Mutating an antibody Fv against a minor tail protein

The starting design is an antibody Fv that sits on strands and loops of a minor tail protein, mainly through its VH domain. All structures and binding effects here are computed, not measured.

Target: MSYLIDQNGDTFDVRVVGLEDPLATAYPEMYGGEPTPQWVVDVTGIAEDLEPIKVVDFEQAYRTLQVIGRVYEAGGGGS

Starting design: VH: EVKLVESEGGLVQPGSSMKFSCTASGFTINSRSNAWVRQVPGKGLEWVANISDEGDRIDYLDSLKSRFIISRDNAKNILYLQMSSLKSEDTATYYCAREKYSDAFGYWGQGTTLTVSS VL: DIVMTQSQKFMSTSVGDRVSVTCKASQNIGTGLAWYQQKPGQSPKALIYSASRRASGVPDRFTGSGSGTDFTLTINNVQSEDLAYFCQQYYKLPFTFGGGTKLEIK

This is the structural model for those sequences.
């Protein structure tokens, strides 16, 4: 097993062995302390200059994390 | 590389107007919410204004909303702060900032100093 | 408005020490709190978000704790730099900051 998805509150991380920071983090989009309908998937753990992925709900956010984890796993733990 | 760069500051007289710009590189300015935050030398930080990623929400510190306007040009990747009727208490270093996490400003410009003095 | 209070303005410490910086909110803000570090002449840098989560690239000698009204930033193995630390509530507008705590390294 090369990745897992951790939950803490409404935040979900894709974590891998050997990396201190998560590959990706998903959370509800916030404005002024209030959630919006959208979710954000932060992918800067893959590369600093990657834009966040905005998705319409939790299901899409979680699916995005799973894809990221599977792609990392298929690449042999390197990317 | 990912960065925010504010336009040059200045010295102006009370009652003057000033417009700061903040140019984003390495990311799209409207990918997250943006803010202006100011810091008076020797004092704490003060939030000035927010604009949402879609631009449909704009909020100001109540004491400033009649004189300050936040705006954004997404095509040029620039955030703006228009300030009018400037007062000596507006003297500060102004930072543009970008939300990165659910509840923090993850990116800050280098800061630009406005001095309002007679 | 939510008032954020950092009662210690200055703290004397030594390289290698463990230091706790405190922050108190005037009302319950849950975990909607961030910690920032600011070096002289530089802009703030996010250390902690959601009260206890480290920002990317921040070493594990920085830990955040607390919820509700009382929050702590713990700095293990203090380094030789003259730094300030600010808390900020991100719970509701207007966002407000603590007055800051400046470490004086001897």
């Amino acid at each position: 097993m090369s990745y897992l998805i951790d939950q803490n509150g409404d935040t979900f991380d894709v974590r891998v062995v050997g990396l201190e920071d998560p590959l990706a983090t998903a959370y509800p989009e916030m404005y002024g302390g209030e959630p919006t309908p959208q979710w954000v998937v932060d992918v800067t753990g893959i590369a600093e200059d990657l834009e966040p992925i905005k998705v319409v709900d939790f299901e899409q956010a979680y699916r995005t994390l799973q894809v990221i984890g599977r792609v990392y796993e298929a690449g042999g733990g390197g990317s | 590389e990912v960065k925010l760069v504010e336009s040059e500051g200045g010295l102006v007289q009370p009652g003057s107007s000033m417009k700061f710009s903040c140019t984003a590189s390495g990311f799209t300015i409207n990918s997250r919410s943006n803010a202006w935050v100011r810091q008076v030398p020797g004092k704490g930080l003060e939030w000035v204004a927010n604009i949402s990623d879609e631009g449909d929400r704009i909020d100001y510190l109540d004491s400033l909303k009649s004189r300050f306007i936040i705006s954004r040009d997404n095509a040029k990747n620039i955030l703006y702060l228009q300030m009018s009727s400037l007062k000596s208490e507006d003297t500060a270093t102004y930072y543009c900032a970008r939300e990165k996490y659910s509840d923090a400003f993850g990116y800050w410009g280098q800061g630009t100093t406005l001095t309002v003095s007679s | 408005d939510i008032v954020m209070t950092q009662s210690q303005k200055f703290m004397s410490t030594s390289v290698g020490d463990r230091v706790s910086v405190t922050c108190k909110a005037s009302q319950n803000i849950g975990t909607g709190l961030a910690w920032y570090q600011q070096k002289p002449g530089q802009s703030p840098k996010a250390l902690i978000y959601s009260a206890s989560r480290r920002a990317s690239g921040v070493p594990d000698r920085f830990t955040g704790s607390g919820s509700g009204t009382d929050f702590t930033l713990t700095i293990n193995n203090v380094q030789s730099e003259d730094l300030a630390y600010f808390c900020q509530q991100y719970y509701k507008l207007p966002f407000t900051f603590g007055g800051g705590t400046k470490l004086e390294i001897k």

Numbering is sequential along each chain. Binder residues are marked VH or VL, and unmarked residues are the target's. CDR-H1 lies against Glu51 and Pro52, CDR-H2 surrounds Tyr31, and CDR-H3 meets Tyr27 and Thr44. CDR-L2 reaches Asp13 and Asp21, while CDR-L3 rests on Gly32. Each design is compared with the parent sequence, the best so far.

Would a design with VH Ser31 to Asp and VH Arg57 to Leu beat the parent sequence? Probably not; it is predicted to fall far short. VH Asp31, in CDR-H1, loses serine's hydrogen bond to Glu51 and packing on Pro52, and the pose shifts. VH Leu57, in CDR-H2, still packs on Tyr31. Repulsion from Glu51 is plausible, though neither mutation is isolated.

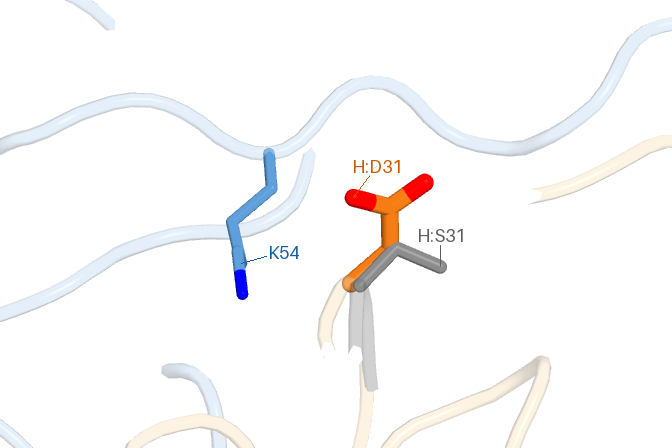
VH Ser31 to Asp near Lys54, with the old binder overlaid on the new pose; old side chains are gray, new ones orange and target residues blue. In every panel, a dashed line is a polar contact in that particular model; some don't hold up in repeat predictions, and the text doesn't count them.

Are VH Tyr101 to Pro and VH Ser102 to Leu, in CDR-H3, neutral for binding? No, they are predicted to be detrimental. Both new residues pack on Tyr27, but VH Lys100 loses its backbone hydrogen bond there, even as it gains a salt bridge to Asp42. Proline may constrain the loop unfavorably.

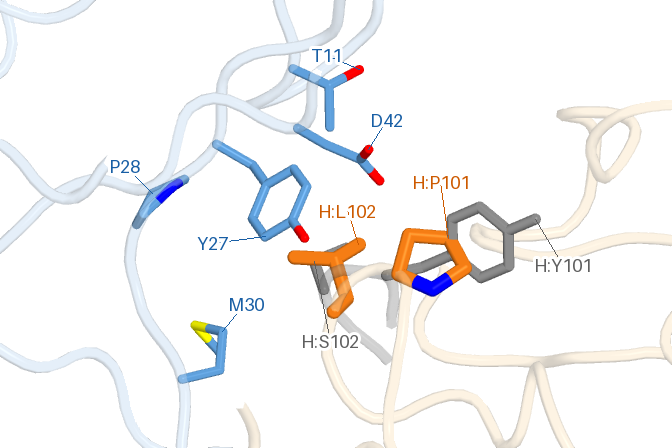
VH Tyr101 to Pro and VH Ser102 to Leu, with Tyr27, Met30 and Asp42.

Is the binder improved by VH Ile58 to Val and VL Tyr91 to His? It appears not; modelled binding worsens. Before and after, the CDR-H2 position only grazes Tyr31, and the CDR-L3 position only grazes Gly32 and Gly33. The contacts do not explain the decline.

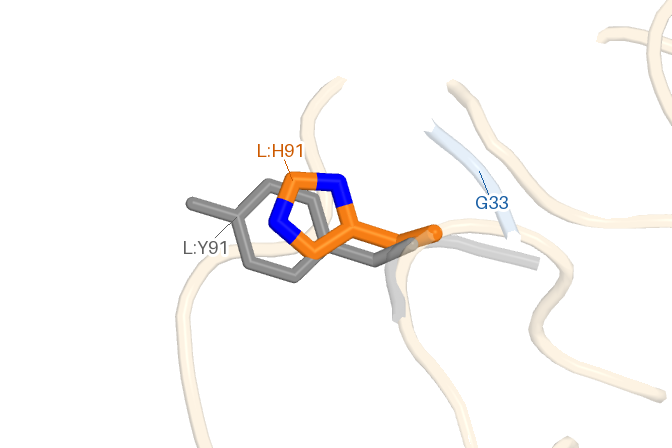
VL Tyr91 to His beside Gly33.

Is the design with VH Ser33 to Asn a better binder than the parent sequence? Yes, it is predicted to be. This CDR-H1 serine hardly reaches Met30, whereas the longer amide hydrogen-bonds to its backbone, a likely source of the gain. Salt bridges also form from VH Arg32 to Asp42 and from VH Glu54 to Lys54, although some Tyr27 contacts go. This becomes the parent sequence.

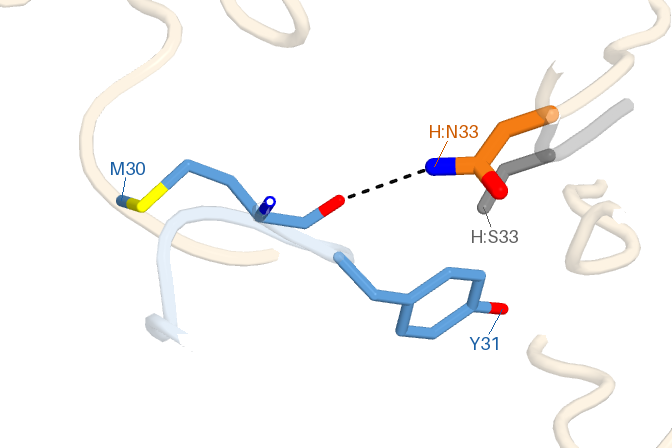
VH Ser33 to Asn with Met30 and Tyr31.

Which way does affinity move with VH Gly26 to Lys and VH Asp59 to Gln? Sharply downward, in the prediction. VH position 26, in CDR-H1, stays at the fringe of Asp49. In CDR-H2, VH Asp59 hydrogen-bonds to and packs on Tyr31, while glutamine holds no lasting contact, making it the likelier cause.

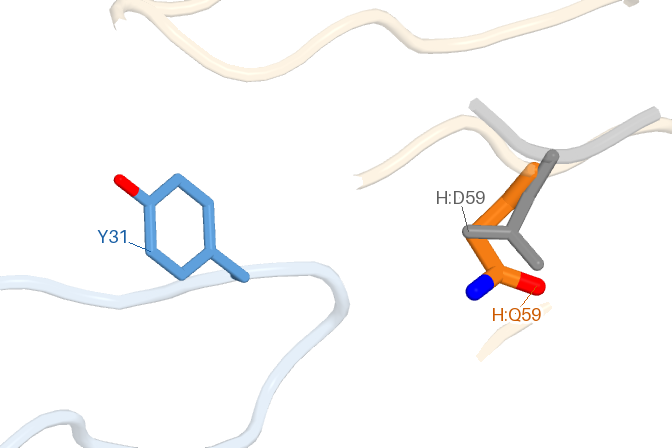
VH Asp59 to Gln beside Tyr31.

Would VH Glu54 to His with VL Leu93 to Trp outdo the parent sequence? Probably not; the design is expected to bind far less well. The original residues provide a CDR-H2 salt bridge to Lys54 and CDR-L3 packing on Gly32. The new design cannot be placed reliably, so lost charge and excess bulk remain only possible explanations.

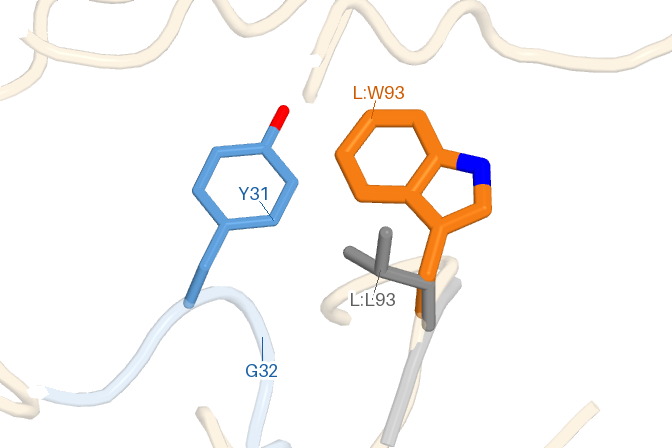
VL Leu93 to Trp with Tyr31 and Gly32.

Do VH Thr28 to Lys and VH Ser102 to Arg leave binding unchanged? No, they are predicted to be beneficial. VH Lys28, in CDR-H1, keeps a backbone hydrogen bond to Glu51 and replaces threonine's other hydrogen bond with packing. VH Arg102 still packs on Tyr27 and Met30 and adds a salt bridge to Asp10, though the VH Arg32 bridge to Asp42 lapses. Positive charge plausibly suits this acidic surface. Both mutations are carried forward.

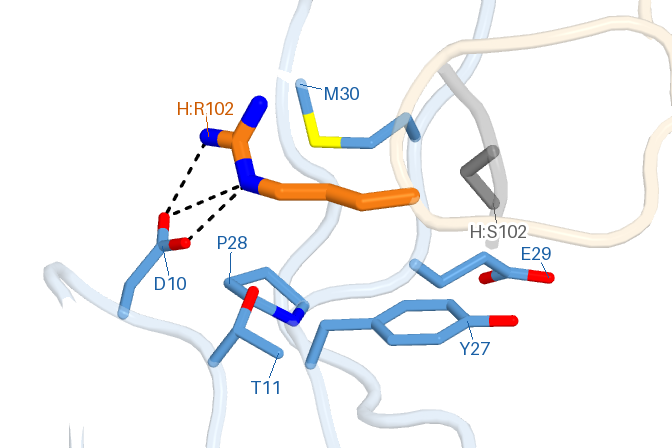
VH Ser102 to Arg with Asp10, Tyr27 and Met30.

Do VH Glu99 to Asp and VL Tyr91 to Asn improve the binder? It appears so; computed binding strengthens. VH position 99, in CDR-H3, loses its faint contact with Met30, and VL position 91 remains marginal to Gly32 and Gly33. The benefit may be indirect: VH Arg32 regains Asp42, and VH Tyr101 hydrogen-bonds to Thr11. Both mutations join the parent sequence.

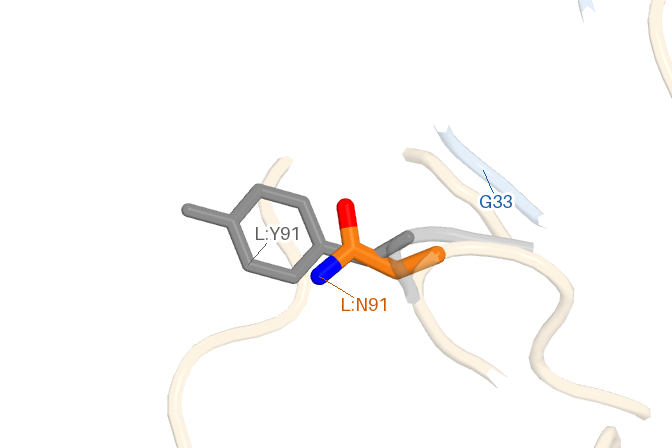
VL Tyr91 to Asn beside Gly33.

Do VH Asn50 to Arg and VH Asp59 to Leu make a better binder? No, the prediction is a much poorer one. Both original CDR-H2 residues hydrogen-bond to Tyr31. Arginine merely packs there, leucine scarcely reaches it, and VH Asn33 loses its bond to Met30. This target loop seems to favor short polar partners.

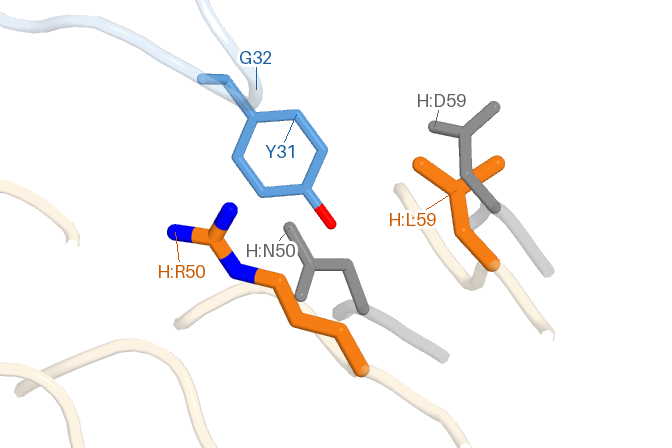
VH Asn50 to Arg and VH Asp59 to Leu, with Tyr31 and Gly32.

Where does affinity go with VH Arg32 to Tyr and VL Arg53 to Tyr? Downward, according to the model. VH Tyr32, in CDR-H1, keeps the packing on Pro52 but cannot form the salt bridge to Asp42. VL Tyr53, in CDR-L2, trades the Asp13 salt bridge for a hydrogen bond, keeps the bond to Thr25, and packs on Asn8, Thr11 and Asp13. Either lost charge could be responsible.

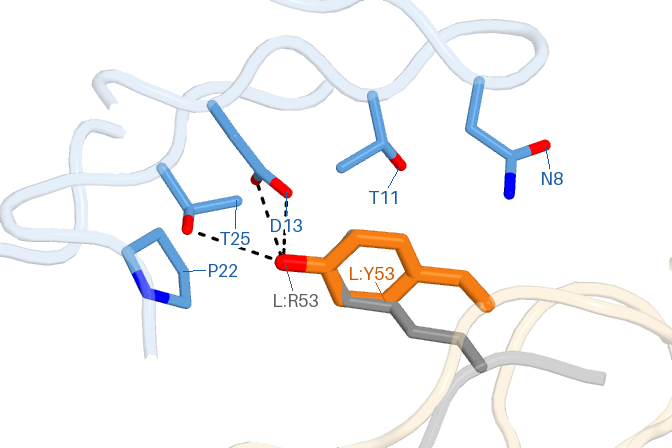
VL Arg53 to Tyr with Asn8, Thr11, Asp13 and Thr25.

If built, would VH Arg57 to Lys with VL Lys92 to Gln beat the parent sequence? Probably not; they are predicted to be about even. VH Lys57 preserves the packing on Tyr31 and adds a backbone hydrogen bond, while VL position 92, in CDR-L3, stays peripheral to Gly32. Neither mutation is kept.

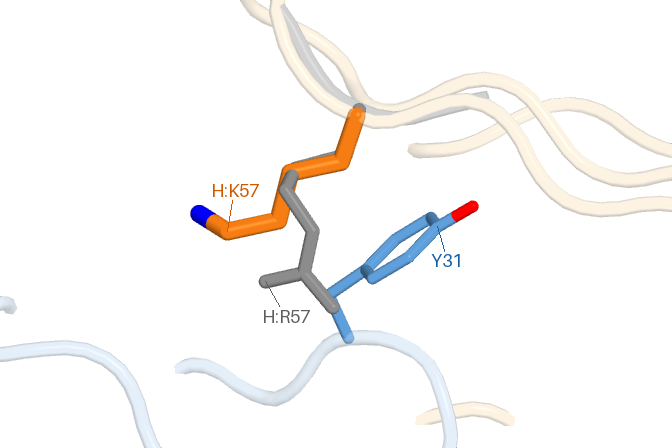
VH Arg57 to Lys beside Tyr31.

Is VL Arg53 to Thr a neutral mutation? No, it is predicted to be strongly detrimental. The Asp13 salt bridge and Thr25 hydrogen bond both vanish, leaving a faint contact with Asn8. Threonine is probably too short for partners that arginine and tyrosine both reach.

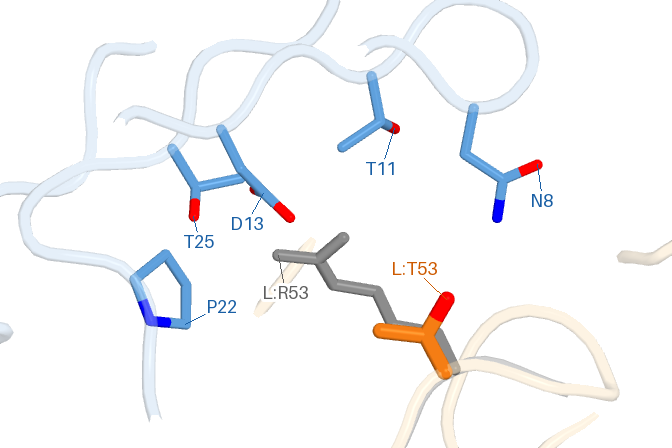
VL Arg53 to Thr with Asn8, Asp13 and Thr25.

Is the binder helped by VH Lys100 to Asn and VL Leu93 to Val? It appears not; predicted binding worsens greatly. VL Val93 still packs on Gly32. VH Lys100 bonds to Tyr27, Asp42 and Thr44, whereas the shorter, uncharged asparagine only brushes Tyr27. CDR-H1 also loses hydrogen bonds to Glu51. Removing the lysine is the likelier cause.

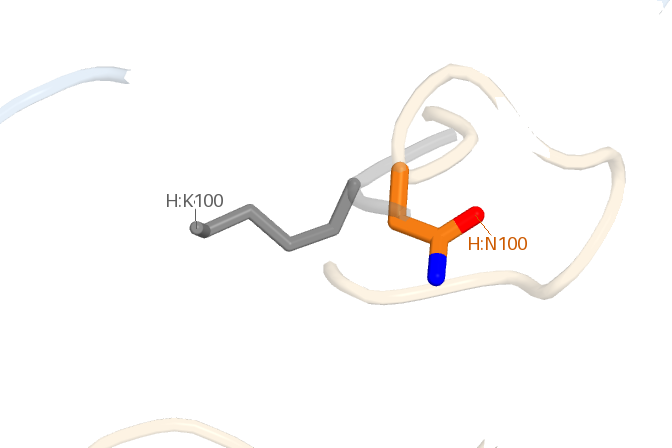
VH Lys100 to Asn, with the old binder overlaid on the new pose and no target residue near enough to draw.

Does the design with VH Ser31 to Ile bind better than the parent sequence? No, it is expected to bind less well. Isoleucine packs on Pro52 and gains a backbone hydrogen bond to Lys54, but gives up the bond to Glu51. Aspartate loses that bond too, suggesting that serine's hydroxyl matters.

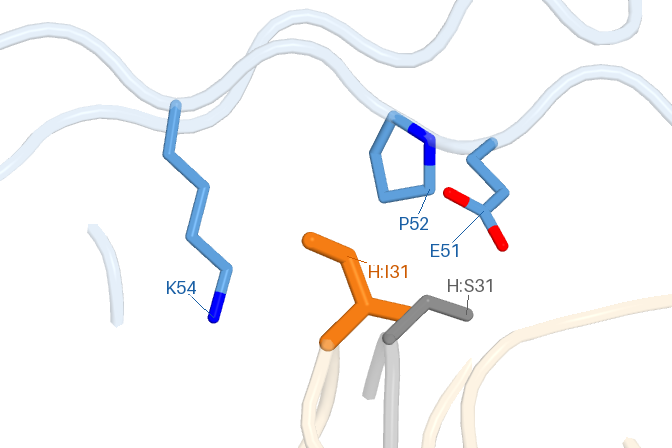
VH Ser31 to Ile with Glu51, Pro52 and Lys54.

Which direction does affinity take with VH Arg32 to Tyr alone? Steeply downward, in the model. Packing on Pro52 survives, but the Asp42 salt bridge goes, and framework residue VH Val2 leaves Glu48 and Asp49. The drop is milder when VL Tyr53 is also present, so that tyrosine may partly compensate.

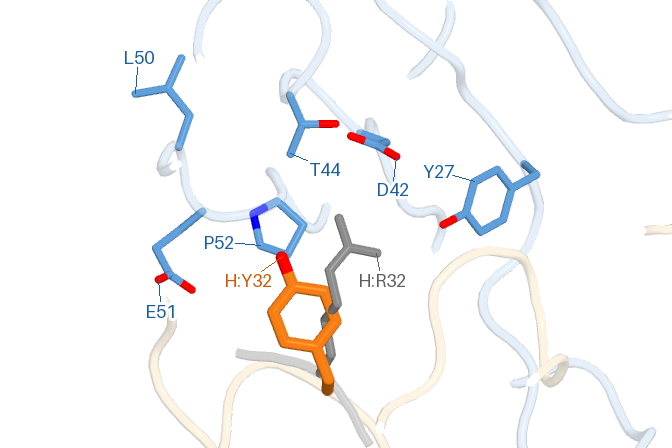
VH Arg32 to Tyr with Asp42, Glu51 and Pro52.

The best design overall carries VH Thr28 to Lys, VH Ser33 to Asn, VH Glu99 to Asp, VH Ser102 to Arg and VL Tyr91 to Asn. It is predicted to bind far better than the starting design, with a confidently modelled interface.

Final design: VH: EVKLVESEGGLVQPGSSMKFSCTASGFKINSRNNAWVRQVPGKGLEWVANISDEGDRIDYLDSLKSRFIISRDNAKNILYLQMSSLKSEDTATYYCARDKYRDAFGYWGQGTTLTVSS VL: DIVMTQSQKFMSTSVGDRVSVTCKASQNIGTGLAWYQQKPGQSPKALIYSASRRASGVPDRFTGSGSGTDFTLTINNVQSEDLAYFCQQYNKLPFTFGGGTKLEIK

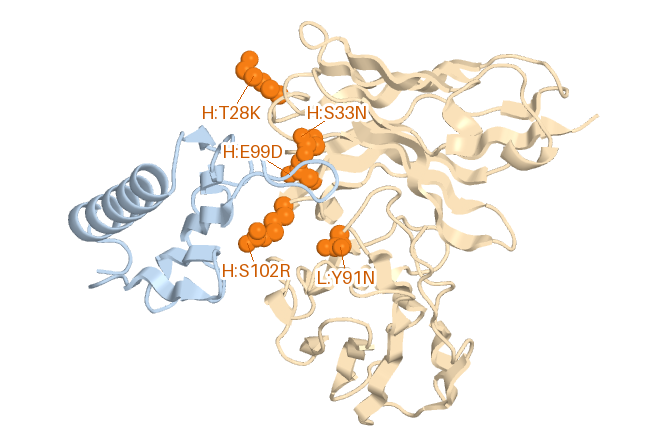
The final complex, with the target pale blue, the binder pale orange and side chains that differ from the start as orange spheres.

Against this target, the predictions favor long, positive side chains facing its acidic residues: VH Arg32 and VH Lys100 at Asp42, and VH Arg102 at Asp10. VL position 53 needs a long side chain that bonds to Asp13 and Thr25, such as arginine or possibly tyrosine. Short polar residues suit the rest, with VH Ser31 at Glu51, VH Asn33 at the Met30 backbone, and VH Asn50 and VH Asp59 at Tyr31. Support for VH positions 50, 59, 100 and 102 comes only from paired mutations.

The predictions argue against removing the charges at Asp42, shortening VL position 53, or trading the hydrogen bonds to Glu51 and Tyr31 for hydrophobic packing.